The target is an IRF tryptophan pentad repeat domain-containing protein from Annelida, or possibly one domain of it: MLLRPWLELHLETGDVPGLEWVDRSRSMFRILWKHRSKGNWTSLHGAVFVEWAKNTGRYSDNMDSRPNYAHLKTRLRCAINKAPDIEEVESLTNMRAYEPFKVYKFLPKPG

The starting nanobody, numbered sequentially along its chain rather than by an antibody scheme: QVQLVESGGGLVQPGRSLRLSCAASGYDIEHFDMAWYRQAPGKQRELVASITRRGDTNYADSVKGRFTISRDNGKNTVYLQMNSLKPEDTAVYYCNVYGSPYWGQGTQVTVSS

Predicted structure:
């Protein structure tokens, strides 16, 4: 599934921890962005990165070792950075929060 | 457009009260930790009060017992109730998402006899 349809599906169903809408018009969303080394980190903080990796075939339950969450997080960040219709909302992103997160918005699709 | 607009500042005598408001548009504050900051002339901006998504509050020592931060998610608004105002409270007050480096115009509070 391509990135924007994938995001829209899971934002609408609300089935991925750490991925949620932040506006009533459903154009902006946030992603939990906590470093694994933080003392209050749980697997729920990595859920969005694992689920994206599953969607792209880059993750399977057969893996012999624990996920490299930093790598999976970088893969999602790079996918978002390449998307022409998704932009970070820096004024709402907060990496200093108790639960760090990034905020993004969907732009109108190129016509 | 994402926007925060502060209001409610003014000139008041020492010992009086003011209530500041911070109206958000373009997003829903219920998903964010919010804060009030202030900056007096010639000083660095300082955190005054914060309130988490769950309603937990924190205050600078200089305002504890006098200031109260609150949120009304239904009105998409954050408030700062300032009681027992002192001349040292004179500053421009800013509302923001906690930790954001992007600032609005703020609202001026002047406490003078």
């Amino acid at each position: 599934m391509l990135l924007r349809p994938w995001l829209e599906l899971h934002l609408e169903t609300g089935d991925v921890p750490g991925l949620e809408w932040v506006d009533r018009s459903r154009s902006m969303f946030r992603i939990l962005w906590k470093h694994r080394s933080k003392g209050n980190w749980t697997s729920l903080h990595g859920a969005v990165f694992v689920e994206w990796a599953k969607n792209t075939g880059r993750y399977s339950d057969n893996m012999d070792s624990r996920p490299n969450y930093a790598h999976l997080k970088t893969r999602l960040r790079c996918a978002i950075n390449k998307a022409p219709d998704i932009e970070e909302v820096e004024s709402l992103t907060n990496m200093r929060a108790y639960e760090p997160f990034k905020v993004y918005k969907f732009l109108p699709k190129p016509g | 457009q994402v926007q925060l607009v502060e209001s409610g500042g003014g000139l008041v005598q020492p010992g009086r009260s003011l209530r500041l408001s911070c109206a958000a548009s373009g997003y829903d504050i219920e998903h964010f930790d919010m804060a009030w900051y202030r900056q007096a002339p010639g000083k660095q901006r300082e955190l005054v009060a914060s309130i988490t998504r769950r309603g937990d509050t924190n205050y600078a020592d200089s305002v504890k017992g006098r200031f109260t931060i609150s949120r009304d998610n239904g009105k998409n608004t954050v408030y700062l109730q300032m009681n027992s105002l002192k001349p040292e409270d004179t500053a421009v007050y800013y509302c923001n998402v906690y930790g954001s480096p992007y600032w609005g115009q703020g609202t001026q509070v002047t406490v003078s006899s």

All structures and effects described here come from a computed assessment of the modelled interface, not from measurement.

The first mutant combines F32R in CDR1 with Y102A in CDR3. The binder's Phe32 packs against target Val22, Leu92, Phe101 and Val103, while its Tyr102 hydrogen-bonds to target Glu90 and rests on Glu90 and Ser91. Predicted affinity falls, and no reliable pose emerges. A charge in that hydrophobic patch and the loss of a ring at 102 could both be costly.

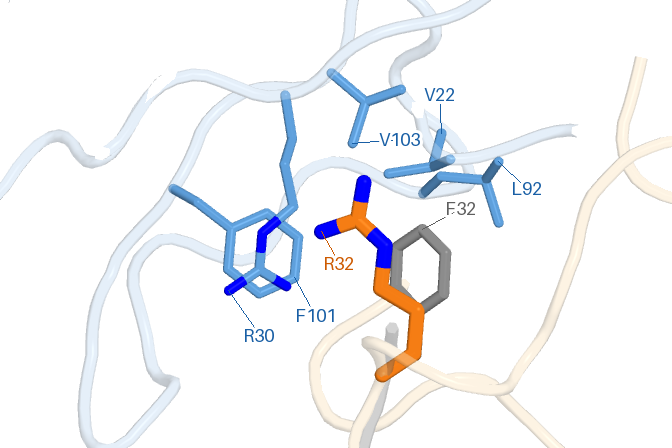
F32R, overlaid on the earlier pose near target Val22, Leu92, Phe101 and Val103, with the old side chain gray, the new one orange and the target blue. These views use one predicted model apiece and draw its polar contacts as dashes; a bond that most other predictions lack is treated as absent in the text.

Y27F, G99R and S100Y are tried on the starting design. Tyr27 in CDR1 lies against target Leu92; in CDR3, Gly99 grazes target Asn94 and Arg96, and Ser100 hydrogen-bonds to the target's Ser91 backbone. Predicted affinity decreases. The binder's placement is uncertain, though repulsion between the new arginine and target Arg96 is one possible cause.

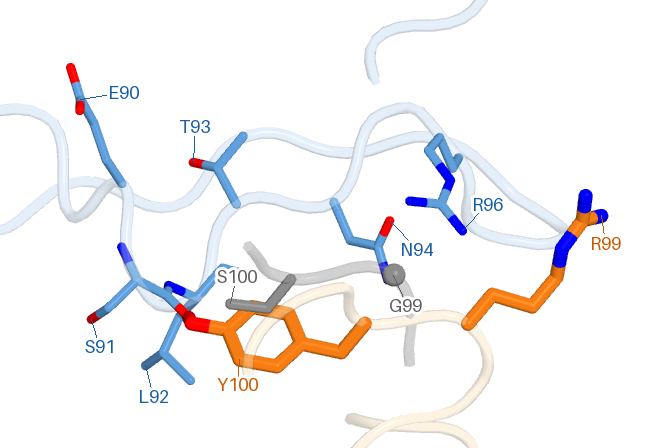
S100Y and G99R beside target Ser91, Asn94 and Arg96.

Next come H31Y, P101K and Y102F. His31 in CDR1 touches target Val22 and makes a backbone hydrogen bond to target Arg30, Pro101 has no lasting contact, and Tyr102 engages target Glu90 and Ser91. Predicted affinity rises, making this the running best.

Tyr31 keeps the histidine's contacts and also reaches target Asp23, while binder Glu30 gains a salt bridge to target Arg24. Lys101 finds no stable partner, and Phe102 retains only the packing on target Ser91. Broader coverage of the target's 22–24 loop may outweigh the hydrogen bonds lost from binder positions 28, 100 and 102.

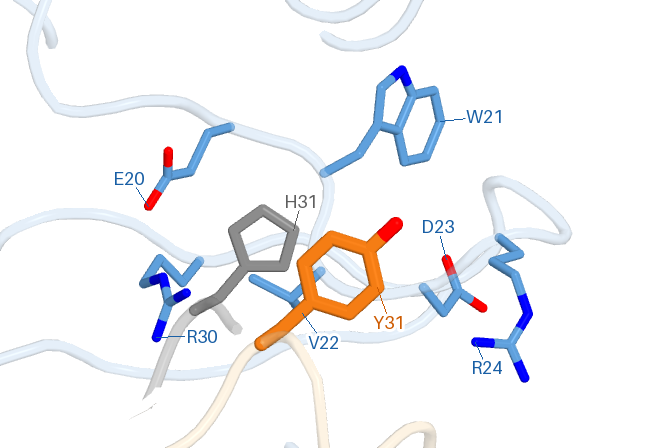
H31Y with target Val22, Asp23, Arg24 and Arg30.

D28E is paired with the reversion Y31H. Asp28 in CDR1 packs on target Asp23 and holds target Arg24 through a salt bridge and a hydrogen bond to its backbone; Tyr31 covers target Val22 and Asp23. Predicted affinity falls, with no dependable pose. The smaller ring at 31 may be responsible, but the substitutions cannot be separated.

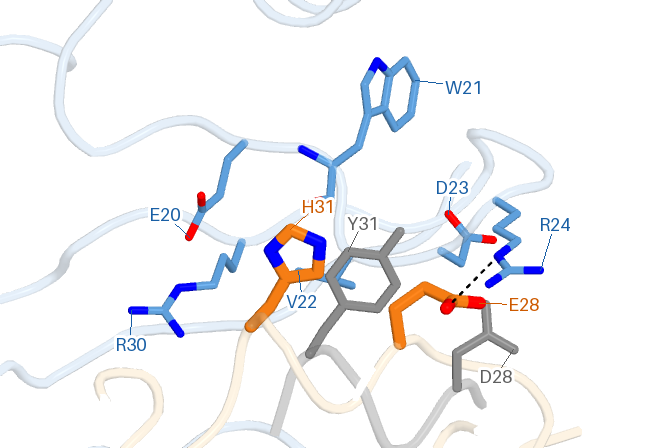
Y31H and D28E near target Val22, Asp23 and Arg24.

Y27F and F32K alter two rings that share target Leu92, with Phe32 also touching target Val22 and Val103. There is a large decrease in predicted affinity. The model cannot settle on a pose, plausibly because lysine is expensive to bury among nonpolar side chains.

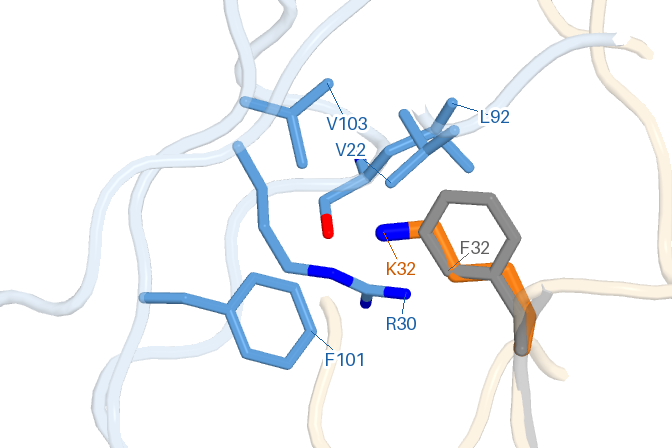
F32K, superimposed on the earlier pose, amid target Val22, Leu92 and Val103.

Another mutant joins Y31H to Y98P. Tyr31 sits on target Val22 and Asp23, and Tyr98 in CDR3 makes a backbone hydrogen bond to target Asn94. Predicted affinity decreases. Pro98 preserves that bond, and binder Ser100 and Phe102 regain contacts with target Ser91 and Glu90, respectively. His31 no longer reaches target Asp23, which may explain the decline, although proline could also strain CDR3.

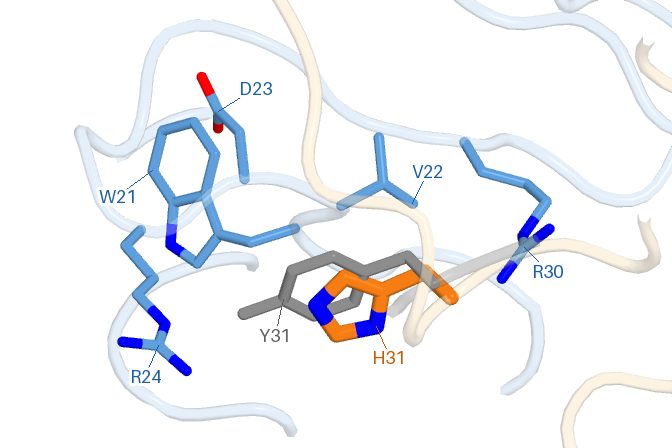
Y31H alongside target Val22, Asp23 and Arg30.

D28E now accompanies G99D. Asp28 is salt-bridged to target Arg24, and Gly99 only brushes target Asn94 and Arg96. Predicted affinity increases, and both substitutions enter the running best. Glu28 keeps the aspartate's interactions and adds packing on target Arg24, while Asp99 settles against target Arg96. Each puts an acid beside an arginine, so either or both may help.

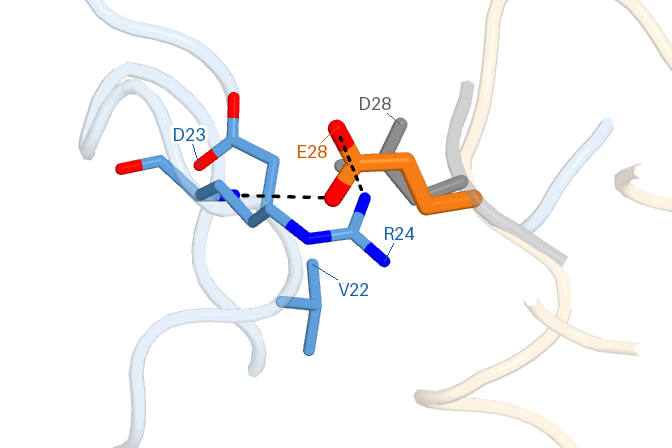
D28E next to target Val22, Asp23 and Arg24.

E28D, E30W and S100E follow. Glu28 and Glu30 both form salt bridges with target Arg24, whereas Ser100 skims target Ser91 and Asn94. Predicted affinity falls sharply. No pose is trustworthy, but shortening one acid and removing the other probably loosens the hold on that arginine.

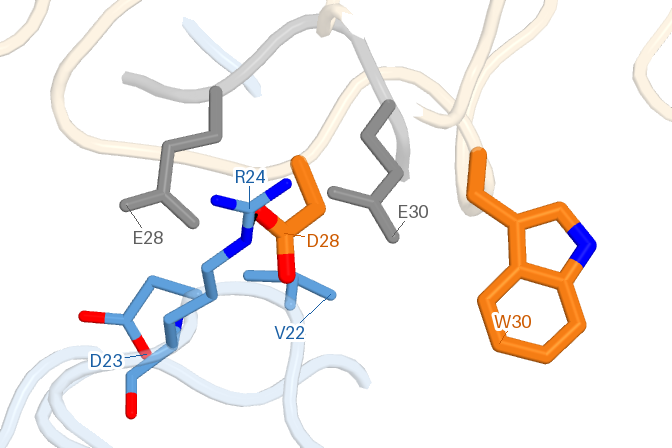
E28D and E30W by target Asp23 and Arg24.

R53K in CDR2 is combined with Y98W. Arg53 forms a salt bridge with target Glu20 while lying near the like-charged target Arg30, and Tyr98 bonds through its backbone to target Asn94. Predicted affinity decreases. Trp98 maintains its bond, but Lys53 loses the salt bridge and stays near target Arg30, perhaps leaving repulsion without compensation.

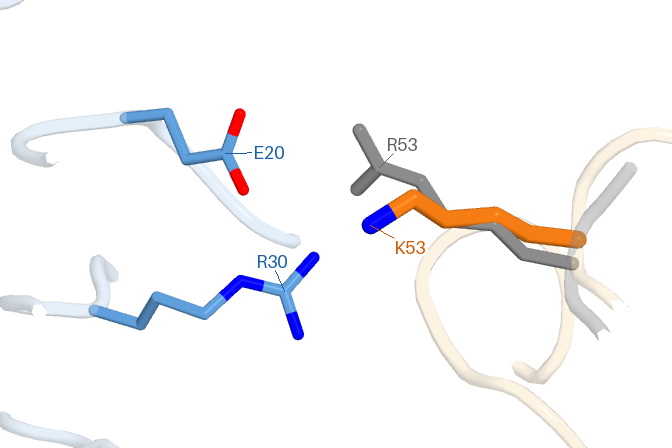
R53K with target Glu20 and Arg30.

Y27F and Y31F remove the hydroxyls from tyrosines that pack on target Leu92 and on target Val22 and Asp23, respectively. Predicted affinity falls. Both rings keep their contacts and Phe31 adds target Arg24, but binder Phe32 slips off target Val103. A small shift of CDR1 may be the cost.

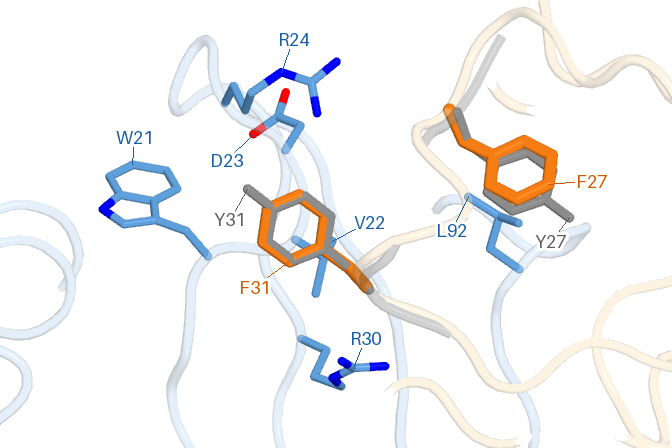
Y31F and Y27F against target Val22, Asp23, Arg24 and Leu92.

F32Y and R53Y replace the ring in the target's hydrophobic patch and the arginine paired with target Glu20. The decrease in predicted affinity is large, and the pose is unreliable. A buried hydroxyl at 32 or the missing charge at 53 could account for it.

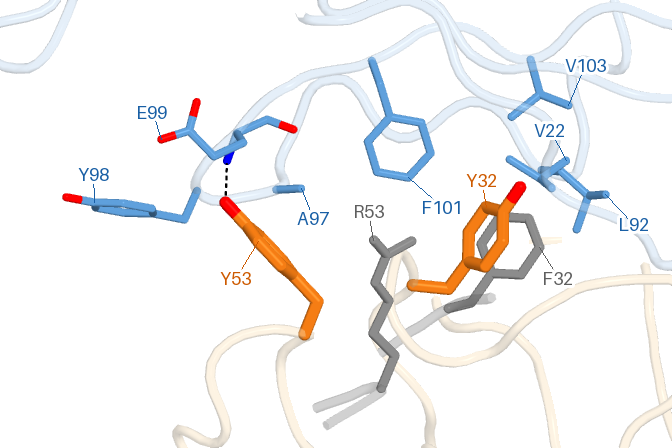
F32Y and R53Y, shown with target Val22, Leu92, Phe101 and Val103.

Y27W enlarges the ring on target Leu92, and Y98A trims the residue whose backbone bonds to target Asn94. Predicted affinity is essentially unchanged, so the running best stands. Both contacts survive; binder Phe102 picks up target Leu92, while framework Val2 loses target Ser91 and Leu92. Position 98 apparently needs no ring, as expected for a main-chain interaction.

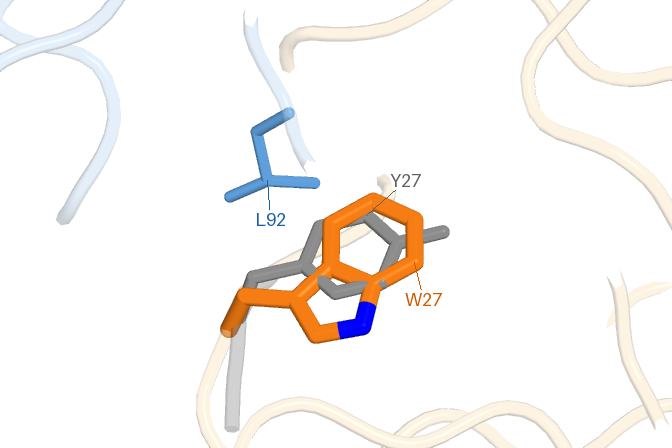
Y27W beside target Leu92.

Y31H, R53F and D99G affect all three CDRs, where Tyr31 covers target Val22 and Asp23, Arg53 pairs with target Glu20, and Asp99 leans on target Arg96. Predicted affinity falls steeply. Without a credible pose the cause is unclear, though weakening several separate contacts at once may be too much.

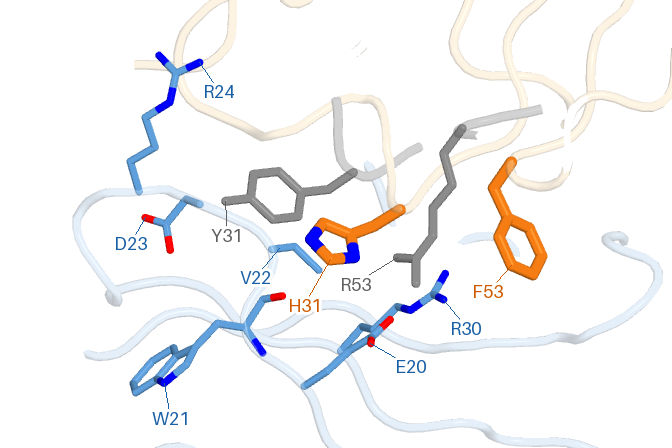
Y31H and R53F near target Glu20, Val22, Asp23 and Arg30.

E30R reverses a charge that pairs with target Arg24, and F102Y restores the hydroxyl to the ring on target Glu90 and Ser91. Predicted affinity decreases greatly, and the binder has no well-defined placement. Since the starting design docks with Tyr102, repulsion between binder Arg30 and target Arg24 is the likelier cause.

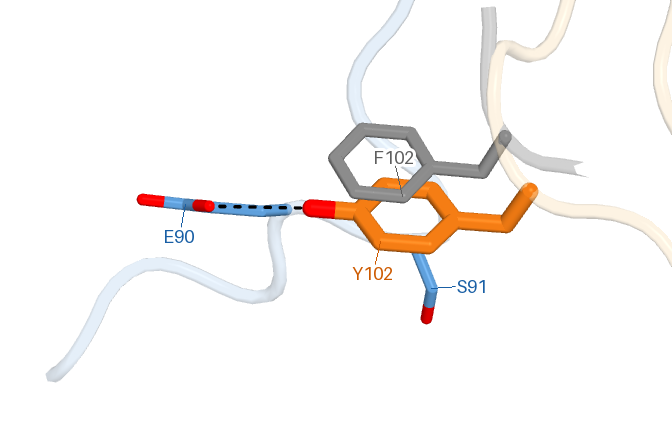
F102Y with target Glu90 and Ser91.

Y27V and Y31F change the tyrosines on target Leu92 and on target Val22 and Asp23. Predicted affinity falls. Val27 still reaches the leucine and Phe31 extends to target Arg24, but binder Phe32 again loses target Val103, and binder Glu28 lies close to the like-charged target Asp23. The resemblance to the earlier Y31F mutant suggests that this hydroxyl helps seat CDR1.

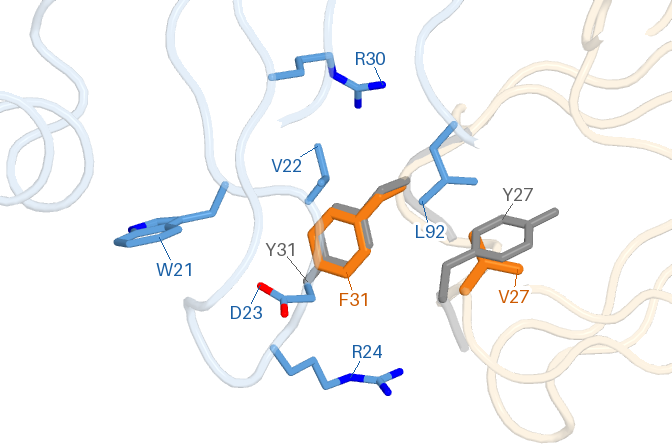
Y31F and Y27V by target Val22, Asp23, Arg24 and Leu92.

Y98M and S100P flank Asp99 in CDR3. Tyr98 has its backbone bond to target Asn94, and Ser100 only lightly touches target Ser91 and Asn94. Predicted affinity rises, and this mutant becomes the running best.

Met98 keeps the bond, and Pro100 makes no persistent contact. Binder Asp99 now packs on and hydrogen-bonds to target Asn94, although binder Phe32 loses target Phe101. The gain seems indirect, perhaps because proline restrains the loop in a shape that presents Asp99 well.

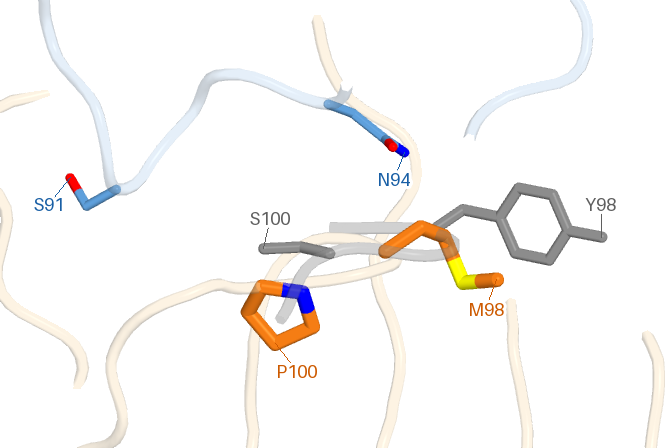
Y98M and S100P near target Ser91 and Asn94.

V97Y, K101R and F102K are also in CDR3. Val97 grazes target Ser91 and Leu92, Lys101 grazes target Glu90, and Phe102 packs on target Glu90 and Ser91. Predicted affinity falls by a wide margin.

Tyr97 hydrogen-bonds to the target's Ser91 backbone and packs on Ser91, Leu92 and Asn94, and Arg101 meets target Arg96. Lys102, however, has no steady partner, Asp99 trades its earlier interactions with target Asn94 for a backbone bond, and Phe32 leaves target Val103. The new contacts probably come at the price of displacing better ones.

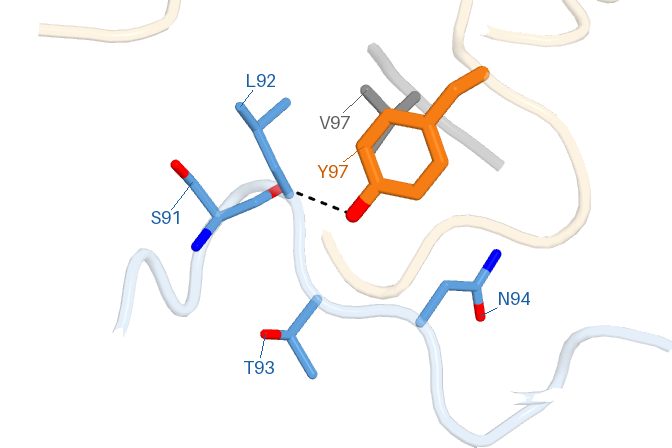
V97Y against target Ser91, Leu92 and Asn94.

Y31F, D99G and F102Y are made together. Tyr31 rests on target Val22 and Asp23, Asp99 on target Asn94 and Arg96, and Phe102 on target Glu90 and Ser91. Predicted affinity decreases. Phe31 adds target Arg24, but binder Glu28 again sits near the charge of target Asp23. Gly99 hardly reaches the target and Tyr102 loses steady contact, so a weaker CDR3 grip likely contributes.

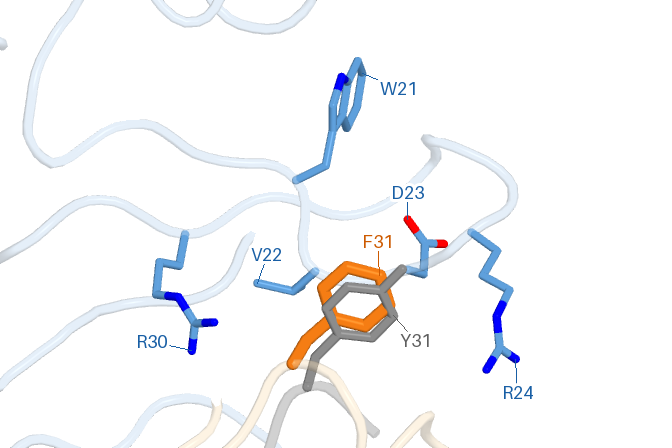
Y31F with target Val22, Asp23, Arg24 and Arg30.

E28D, Y31D and F32M rework CDR1, where Glu28 holds target Arg24, Tyr31 covers target Val22 and Asp23, and Phe32 contacts target Val22, Leu92 and Val103. Predicted affinity falls heavily, leaving no convincing pose. Losing both rings and placing an acid near target Asp23 are plausible reasons.

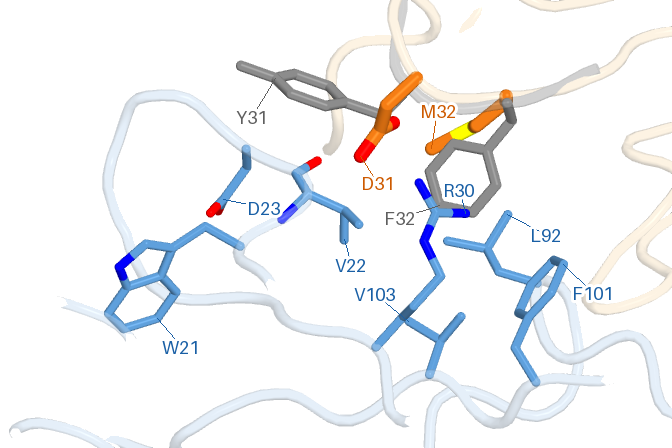
F32M and Y31D, laid over the earlier pose, near target Val22, Asp23, Leu92 and Val103.

The best design overall carries D28E, H31Y, Y98M, G99D, S100P, P101K and Y102F. Its predicted affinity is far above that of the start, with moderate confidence in the modelled interface: QVQLVESGGGLVQPGRSLRLSCAASGYEIEYFDMAWYRQAPGKQRELVASITRRGDTNYADSVKGRFTISRDNGKNTVYLQMNSLKPEDTAVYYCNVMDPKFWGQGTQVTVSS

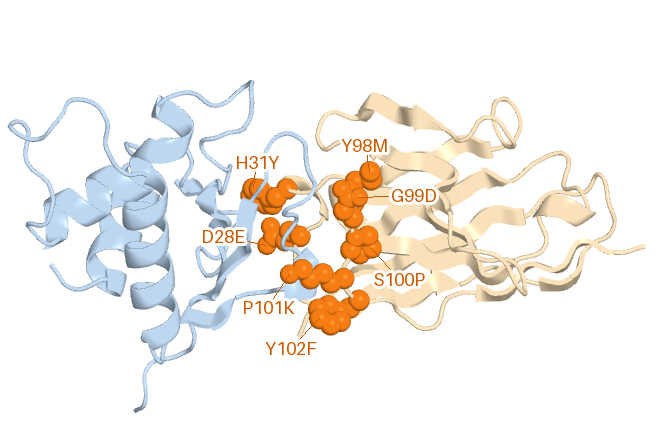
The final complex, with the target pale blue, the binder pale orange and the changed side chains as orange spheres.

The predictions favor a binder that covers the target's hydrophobic patch and offers acids to the nearby arginines, although no substitution is tested alone. In CDR1, that means Phe32 on target Val22, Leu92 and Val103, Tyr31 over target Val22 and Asp23, and glutamates at 28 and 30 for target Arg24. Position 27 suits tyrosine, or possibly tryptophan, against target Leu92.

In CDR3, they favor Asp99 for target Asn94 and Arg96, supported by Met98 and Pro100, with Phe102 on target Glu90 and Ser91. Position 98 binds through its backbone and tolerates varied side chains. Arg53 in CDR2 is worth retaining, since every mutant replacing it fares worse, though its salt bridge to target Glu20 is absent from the final model.

The changes to avoid, on these predictions, are charged or polar groups at 32, replacement of Tyr31, positive charge facing target Arg24 or Arg96, and extra bulk at 97 that may unseat neighboring contacts.